Student: The target is an ETS domain-containing protein from Protostomia: IDVNISLWQFLLELLMSETRKDLLDWTDAKGEFKLIKAEEVAKLWGIRKNKPKMNYDKLSRALRYYYDRNIMKKVPGKKFSYQFVN

The starting nanobody is: EVQLVESGGGLVQPGGSLRLSCAASGVTGRVYLQGWFRQAPGKGREFVATHTTHKGTSRTNYADSVKGRFTISRDNAGNSVYLQMNSLRAEDTAVYYCLFVITSYDDENNPRLYWGQGTQVTVSS

Modelled complex:
Amino acid sequence: IDVNISLWQFLLELLMSETRKDLLDWTDAKGEFKLIKAEEVAKLWGIRKNKPKMNYDKLSRALRYYYDRNIMKKVPGKKFSYQFVN
Amino acid sequence: EVQLVESGGGLVQPGGSLRLSCAASGVTGRVYLQGWFRQAPGKGREFVATHTTHKGTSRTNYADSVKGRFTISRDNAGNSVYLQMNSLRAEDTAVYYCLFVITSYDDENNPRLYWGQGTQVTVSS
């Protein structure tokens, strides 16, 4: 398991494959995606990072650090929806 | 700023071929991912093909619907990405968009996504 992968890279890997559209997928806006099964995505992230106690609360906190770095933003009014900033 | 210019779309008969190009200008970072997406009338955006480069390792990925017919490629400098589309079918009709994901040379955790304006591909007899 490559534990050096960043969360944004992990999410892009899943979004760029058709294998897990049941868990997360792009929406209508460019760069916007939804965590359809947010806790399952967090479980997969935990497996990838060898962190078995990973959950959505921790994953979402990690995503909030991306806001200050202008990497992602939370989509107002839509649950579990985020957008990569261009 | 990074700008993407797509070209190569058009009208083609079933069984025909097209080659899409997407040229990036103003790139001041490391190209992490280049890809193609498409959107048909009345449908959502669909993944087509990607090329990812991470720590010297390259990977390509294709949607099942295009495997064996479409080939993604890039130039040596990585400022252009191409989509060779062979054996085209009516269901391939869509606006095709390119995507670049570019990271800073000094901070690989600072990605930016750039989308092209789209180029129309129409497959009709």

Tutor: Every structure and outcome here is a computed prediction, with no experiment to confirm it.

Student: Numbering each chain sequentially, how does the binder candidate R112Y+L113A rank against the start?

Tutor: Far below it in predicted binding. Binder Arg112 hydrogen-bonds to the backbone of target Asn70, and binder Leu113 rests on target Phe84. Losing either could matter, but the candidate has no reliable pose to inspect.

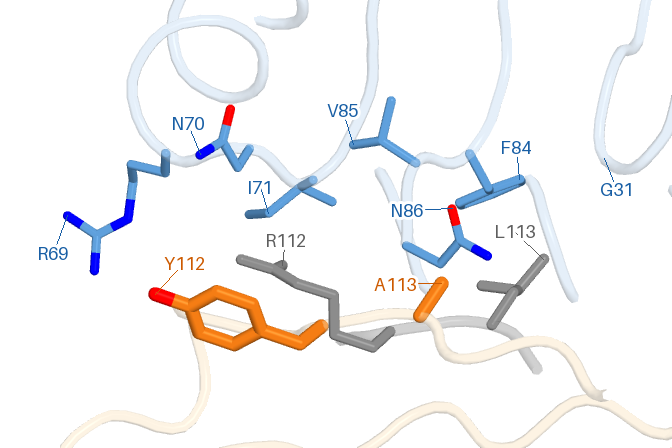
R112Y+L113A near target Asn70 and Phe84, with old side chains gray, new ones orange and target residues blue. Throughout, dashed lines are the polar contacts of just the one model drawn; the description keeps to bonds found in a majority of the models.

Student: Would you keep Y32N+P111W or drop it?

Tutor: Drop it; predicted binding suffers greatly, with no dependable pose. Binder Tyr32 originally lies against target Trp8 and Gln9, and binder Pro111 against target Trp8 and Ile71. Tryptophan may be too bulky for proline's place.

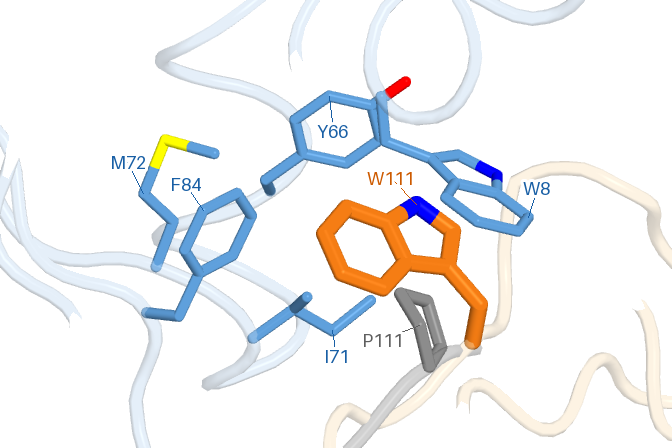
P111W beside target Trp8 and Ile71.

Student: Would L33G+H54D+E108P make a stronger or weaker binder?

Tutor: Stronger, as modelled, so it becomes the working design. Glycine gives up most of binder Leu33's packing against target Met16, while binder Thr50 gains a hydrogen bond to that methionine's backbone, perhaps because there is more room. Binder Asp54 keeps histidine's hydrogen bond to target Gln9, despite the like charge of target Glu13 nearby, and position 108 still only grazes target Trp8. No single edit can take the credit.

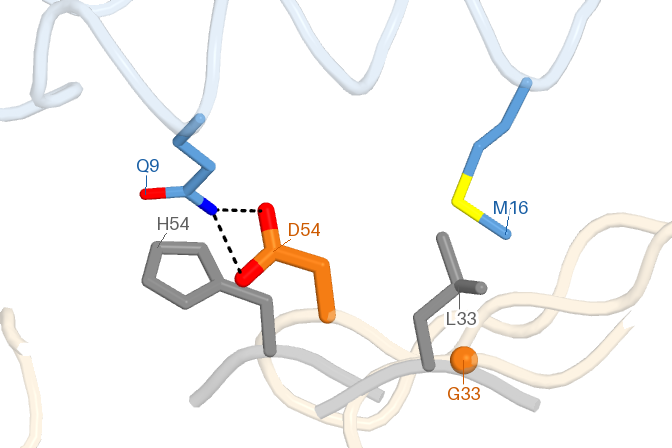
H54D and L33G with target Gln9 and Met16.

Student: Where does R112K+Y114D rank?

Tutor: Level with the working design in the predictions, so it isn't adopted. Lysine, also long and positive, retains the hydrogen bond to target Asn70's backbone, though not the packing. Binder position 114 goes from no stable contact to brushing target Asn86.

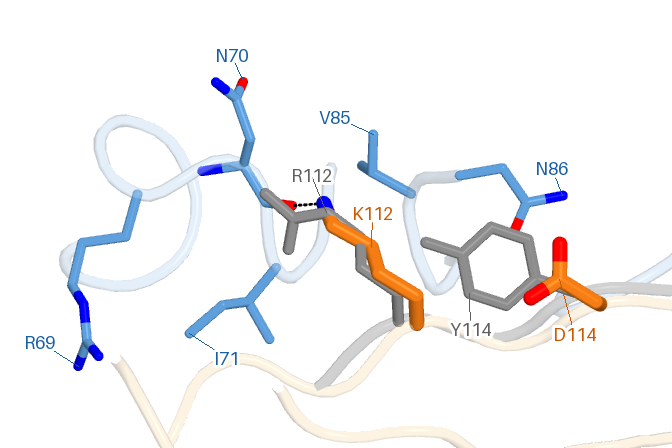
R112K+Y114D near target Asn70 and Asn86.

Student: Is G33H+L113F one to keep?

Tutor: No; computed binding falls sharply. Binder Leu113 nestles among target Leu12, Trp26 and Phe84, and phenylalanine loses the tryptophan contact, though it adds a backbone hydrogen bond to target Asn86. Histidine reaches target Leu12, but binder Thr50 loses its bond to target Met16. Both larger residues may crowd the interface.

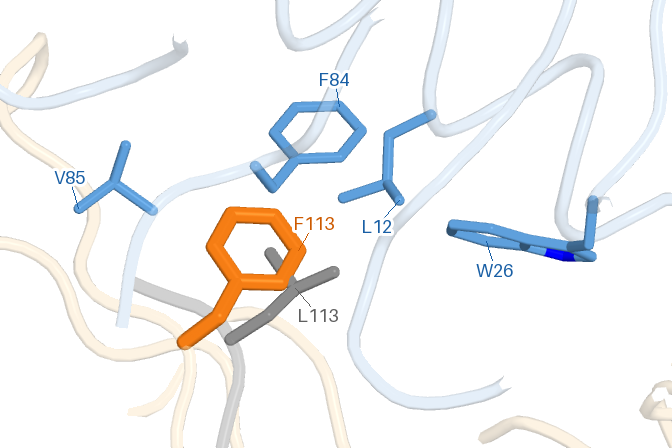
L113F among target Leu12, Trp26 and Phe84.

Student: Is N109E+P111R stronger or weaker?

Tutor: Much weaker by prediction, with no trustworthy pose. Binder Asn109, in CDR3, hydrogen-bonds to target Ser6, Trp8 and Arg69, while binder Pro111 sits against target Trp8 and Ile71. Long, charged side chains probably suit this partly hydrophobic patch poorly.

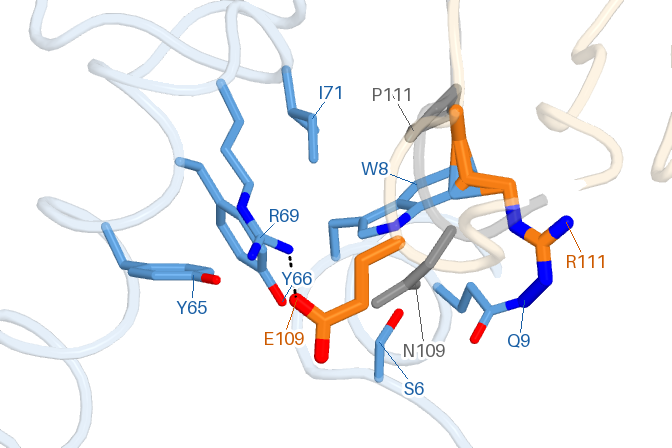
N109E+P111R near target Ser6, Trp8, Arg69 and Ile71.

Student: How does D54E+L99D+N109D compare with the working design?

Tutor: It is predicted far below, and its placement is uncertain. The edits alter binder Asp54's link to target Gln9 and the hydrogen-bonding amide of binder Asn109. They also put a charge at binder Leu99, which skims target Met16; burying it there could be costly.

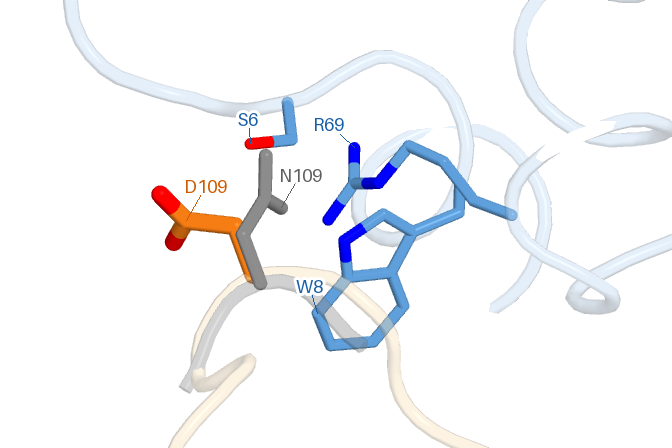
N109D laid onto the earlier design's pose, with target Ser6, Trp8 and Arg69.

Student: Keep or drop Y32L+G33V?

Tutor: Drop it; expected binding is far poorer. In CDR1, binder Tyr32 leans on target Gln9, and binder Gly33 lies just within reach of target Met16. Branched valine might crowd that spot, but no convincing pose emerges to check.

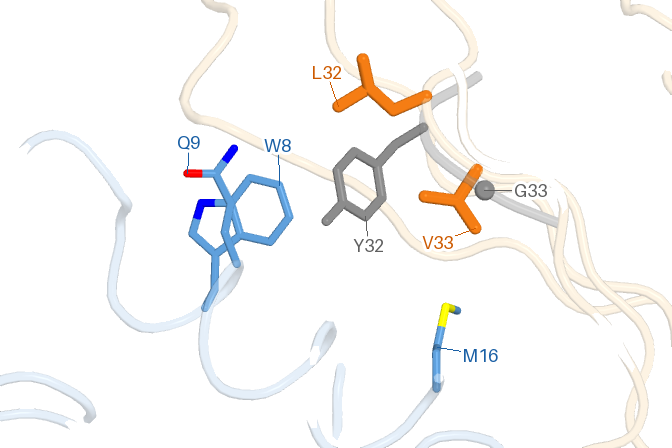
Y32L+G33V with target Trp8, Gln9 and Met16.

Student: Does T50M+P111W+R112Q strengthen or weaken binding?

Tutor: It weakens predicted binding greatly and leaves the pose unresolved. Methionine lacks the hydroxyl that binder Thr50 offers target Met16's backbone, glutamine removes the charge beside target Asn70, and tryptophan again replaces the compact proline against target Trp8.

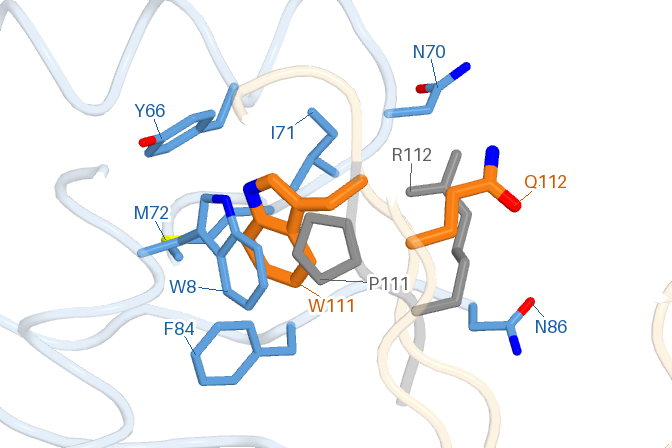
P111W and R112Q near target Trp8, Asn70 and Ile71.

Student: Where would you place R112K+Y114L?

Tutor: Level in the predictions, so the working design stays. Lysine again preserves the bond to target Asn70, and leucine merely grazes target Asn86. With tyrosine, aspartate and leucine faring alike, binder position 114 seems to contribute little.

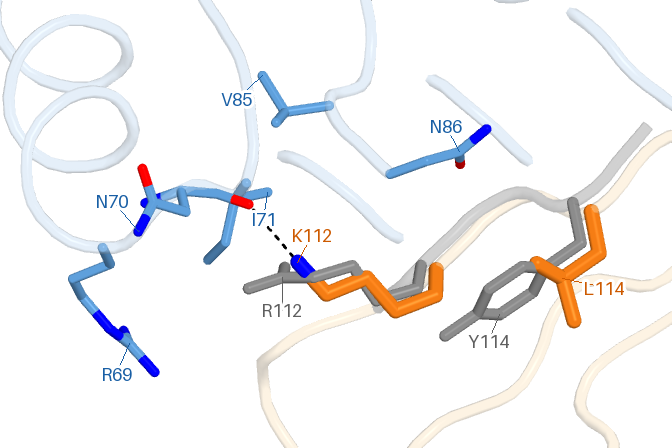
R112K+Y114L beside target Asn70 and Asn86.

Student: Would you keep L99I+T103F+D107K?

Tutor: No; modelled binding suffers badly, with no settled pose. Binder Asp107 forms a salt bridge with target Arg69, which lysine would probably repel. Enlarging binder Thr103 against target Trp8, or reshaping binder Leu99 near target Met16, may also hurt.

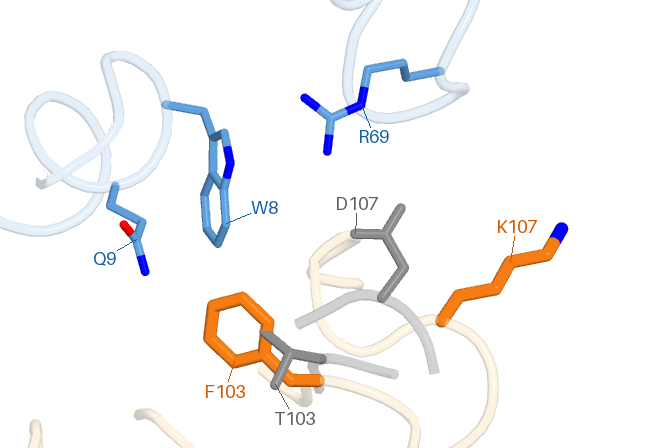
T103F and D107K with target Trp8, Gln9 and Arg69.

Student: Stronger or weaker with Y32G+D107S+N109L?

Tutor: Neither; predicted binding is comparable, and the working design stands. Binder positions 107 and 109 let go of target Arg69, Ser6 and Trp8, while position 32 leaves target Gln9 to skim target Met16 and Ser17. The nanobody sits differently, however, so this doesn't show that those contacts are dispensable in the original pose.

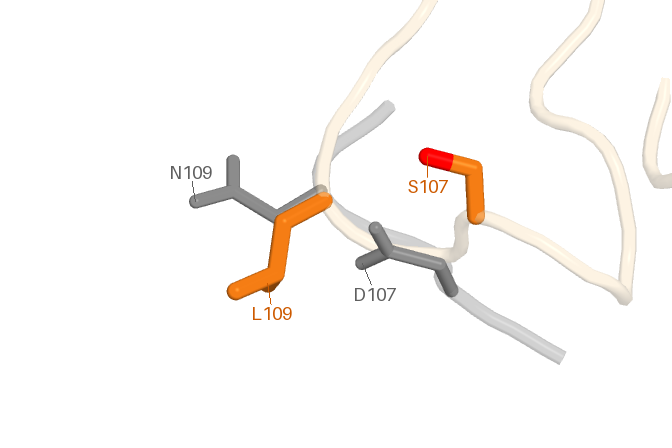
N109L and D107S, with the old binder laid onto the new pose and no target residue close enough to draw.

Student: How does G33T+D107S+R112I rank?

Tutor: Below the working design, as computed. Serine loses the salt bridge to target Arg69, and isoleucine trades the hydrogen bond to target Asn70 for packing against target Asn86. Threonine, like glycine, hardly meets target Met16, and binder Thr50's bond there disappears.

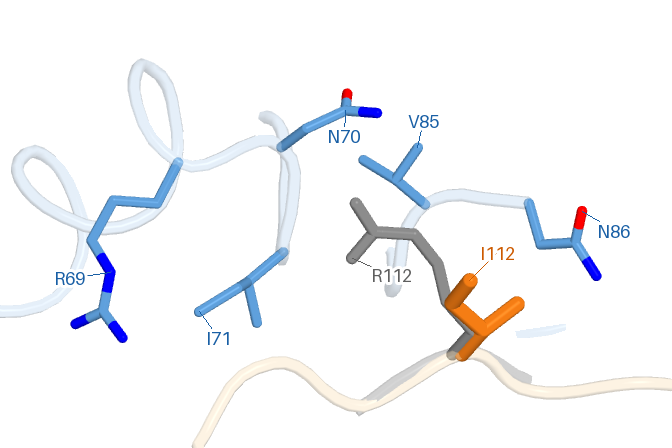
R112I near target Asn70 and Asn86.

Student: Should G33T+D107G+L113S be kept or dropped?

Tutor: Dropped; predicted binding falls steeply. The salt bridge to target Arg69 goes again. Binder Ser113 makes a backbone-to-backbone hydrogen bond with target Val85 but gives up leucine's packing against target Leu12, Trp26 and Phe84, probably a poor exchange on such a hydrophobic surface.

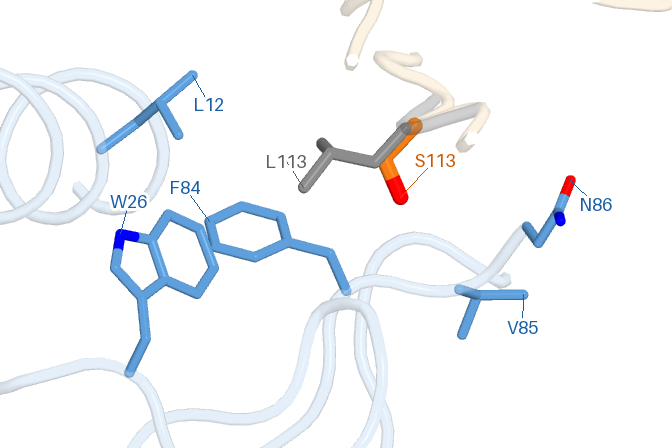
L113S with target Leu12, Trp26, Phe84 and Val85.

Student: Would Y32E+G33K+Y114F bind more or less strongly?

Tutor: Far less, by prediction, and no clear pose forms. Binder position 114 has no stable contact to lose, so suspicion falls on the new CDR1 charges, near target Gln9 and the hydrophobic target Met16.

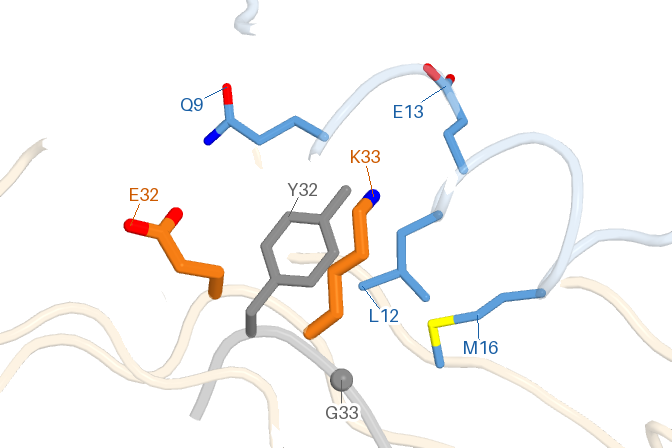
G33K and Y32E near target Gln9, Leu12, Glu13 and Met16.

Student: Where does G33Y+N110D+R112S stand?

Tutor: Far below the working design in modelled binding. Tyrosine adds packing against target Met16, but binder Thr50's hydrogen bond is lost. Aspartate loosens binder Asn110's contact with target Ile71, and serine touches target Asn86 instead of bonding to target Asn70, perhaps being too short.

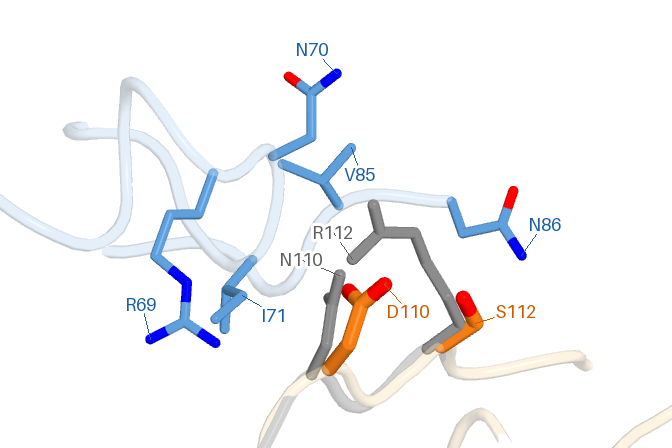
R112S and N110D with target Asn70, Ile71 and Asn86.

Student: Would you keep or drop G33T+T52Y?

Tutor: Drop it; predicted binding suffers. Binder Thr33 now presses on target Met16, while position 52, in CDR2, shifts from that methionine to target Ser17. Tyrosine may be too large there, but packing is gained elsewhere, so the contacts don't fully explain the decline.

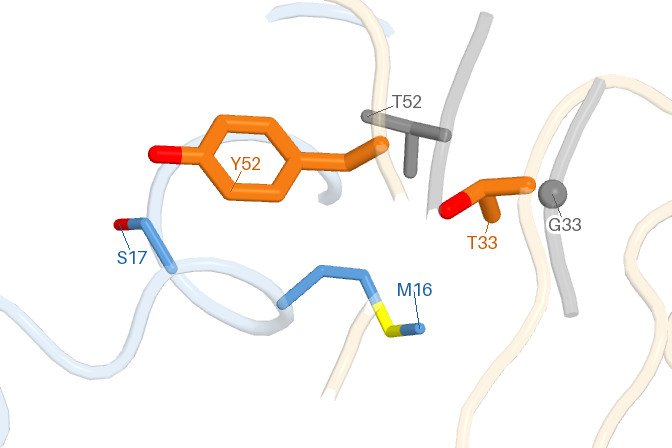
T52Y and G33T beside target Met16 and Ser17.

Student: Is T52I+S58T a stronger or weaker binder?

Tutor: Much stronger in the predictions, and it becomes the working design. Binder Ile52 keeps threonine's contact with target Met16 and adds packing against target Glu13. Isoleucine is similarly branched but larger and nonpolar, which plausibly suits this helix face. Binder position 58 has no lasting contact before or after, so T52I is the likelier cause, though it is never tried alone.

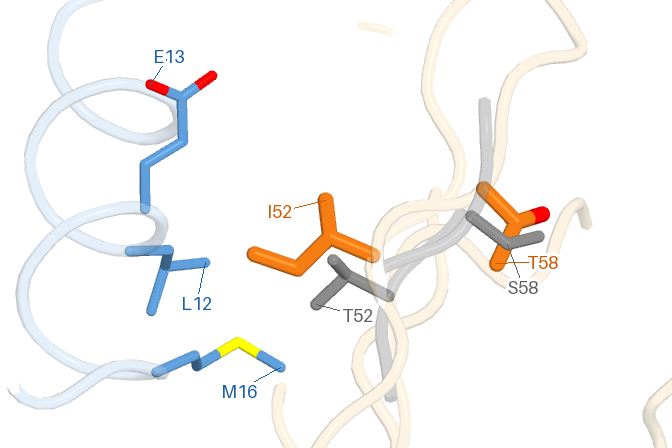
T52I+S58T with target Leu12, Glu13 and Met16.

Student: Which design is best overall?

Tutor: The one carrying L33G+H54D+E108P and T52I+S58T, with a confidently modelled interface and predicted binding far better than the start: EVQLVESGGGLVQPGGSLRLSCAASGVTGRVYGQGWFRQAPGKGREFVATHITDKGTTRTNYADSVKGRFTISRDNAGNSVYLQMNSLRAEDTAVYYCLFVITSYDDPNNPRLYWGQGTQVTVSS

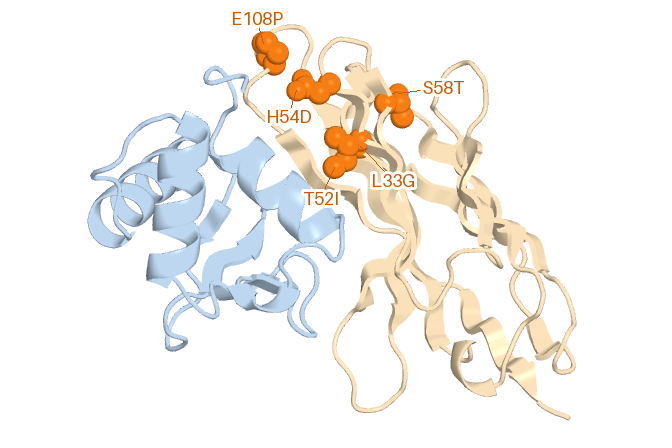
The whole final complex, with the target pale blue, the binder pale orange and side chains that differ from the start as orange spheres.

Student: So what does this target want from a binder?

Tutor: The predictions favor a fitted, largely hydrophobic surround for target Met16, including binder Phe37, Phe47, Ile52, Leu99 and Val101, with binder Thr50 bonding to its backbone. They favor glycine at binder position 33: every candidate enlarging it fares worse, though always alongside other edits.

In CDR3, they favor compact Pro111 against target Trp8 and Ile71, and aliphatic Leu113 against target Leu12, Trp26 and Phe84. Polar contacts flank these: binder Asp107's acid pairs with target Arg69, binder Asn109's amide meets target Ser6 and Trp8, and arginine or lysine at 112 reaches target Asn70's backbone. Binder position 114 seems tolerant.

As far as combined edits can show, the predictions argue against bulk or charge at binder positions 33 and 111, small or aromatic residues at 113, and giving up those polar contacts in this pose.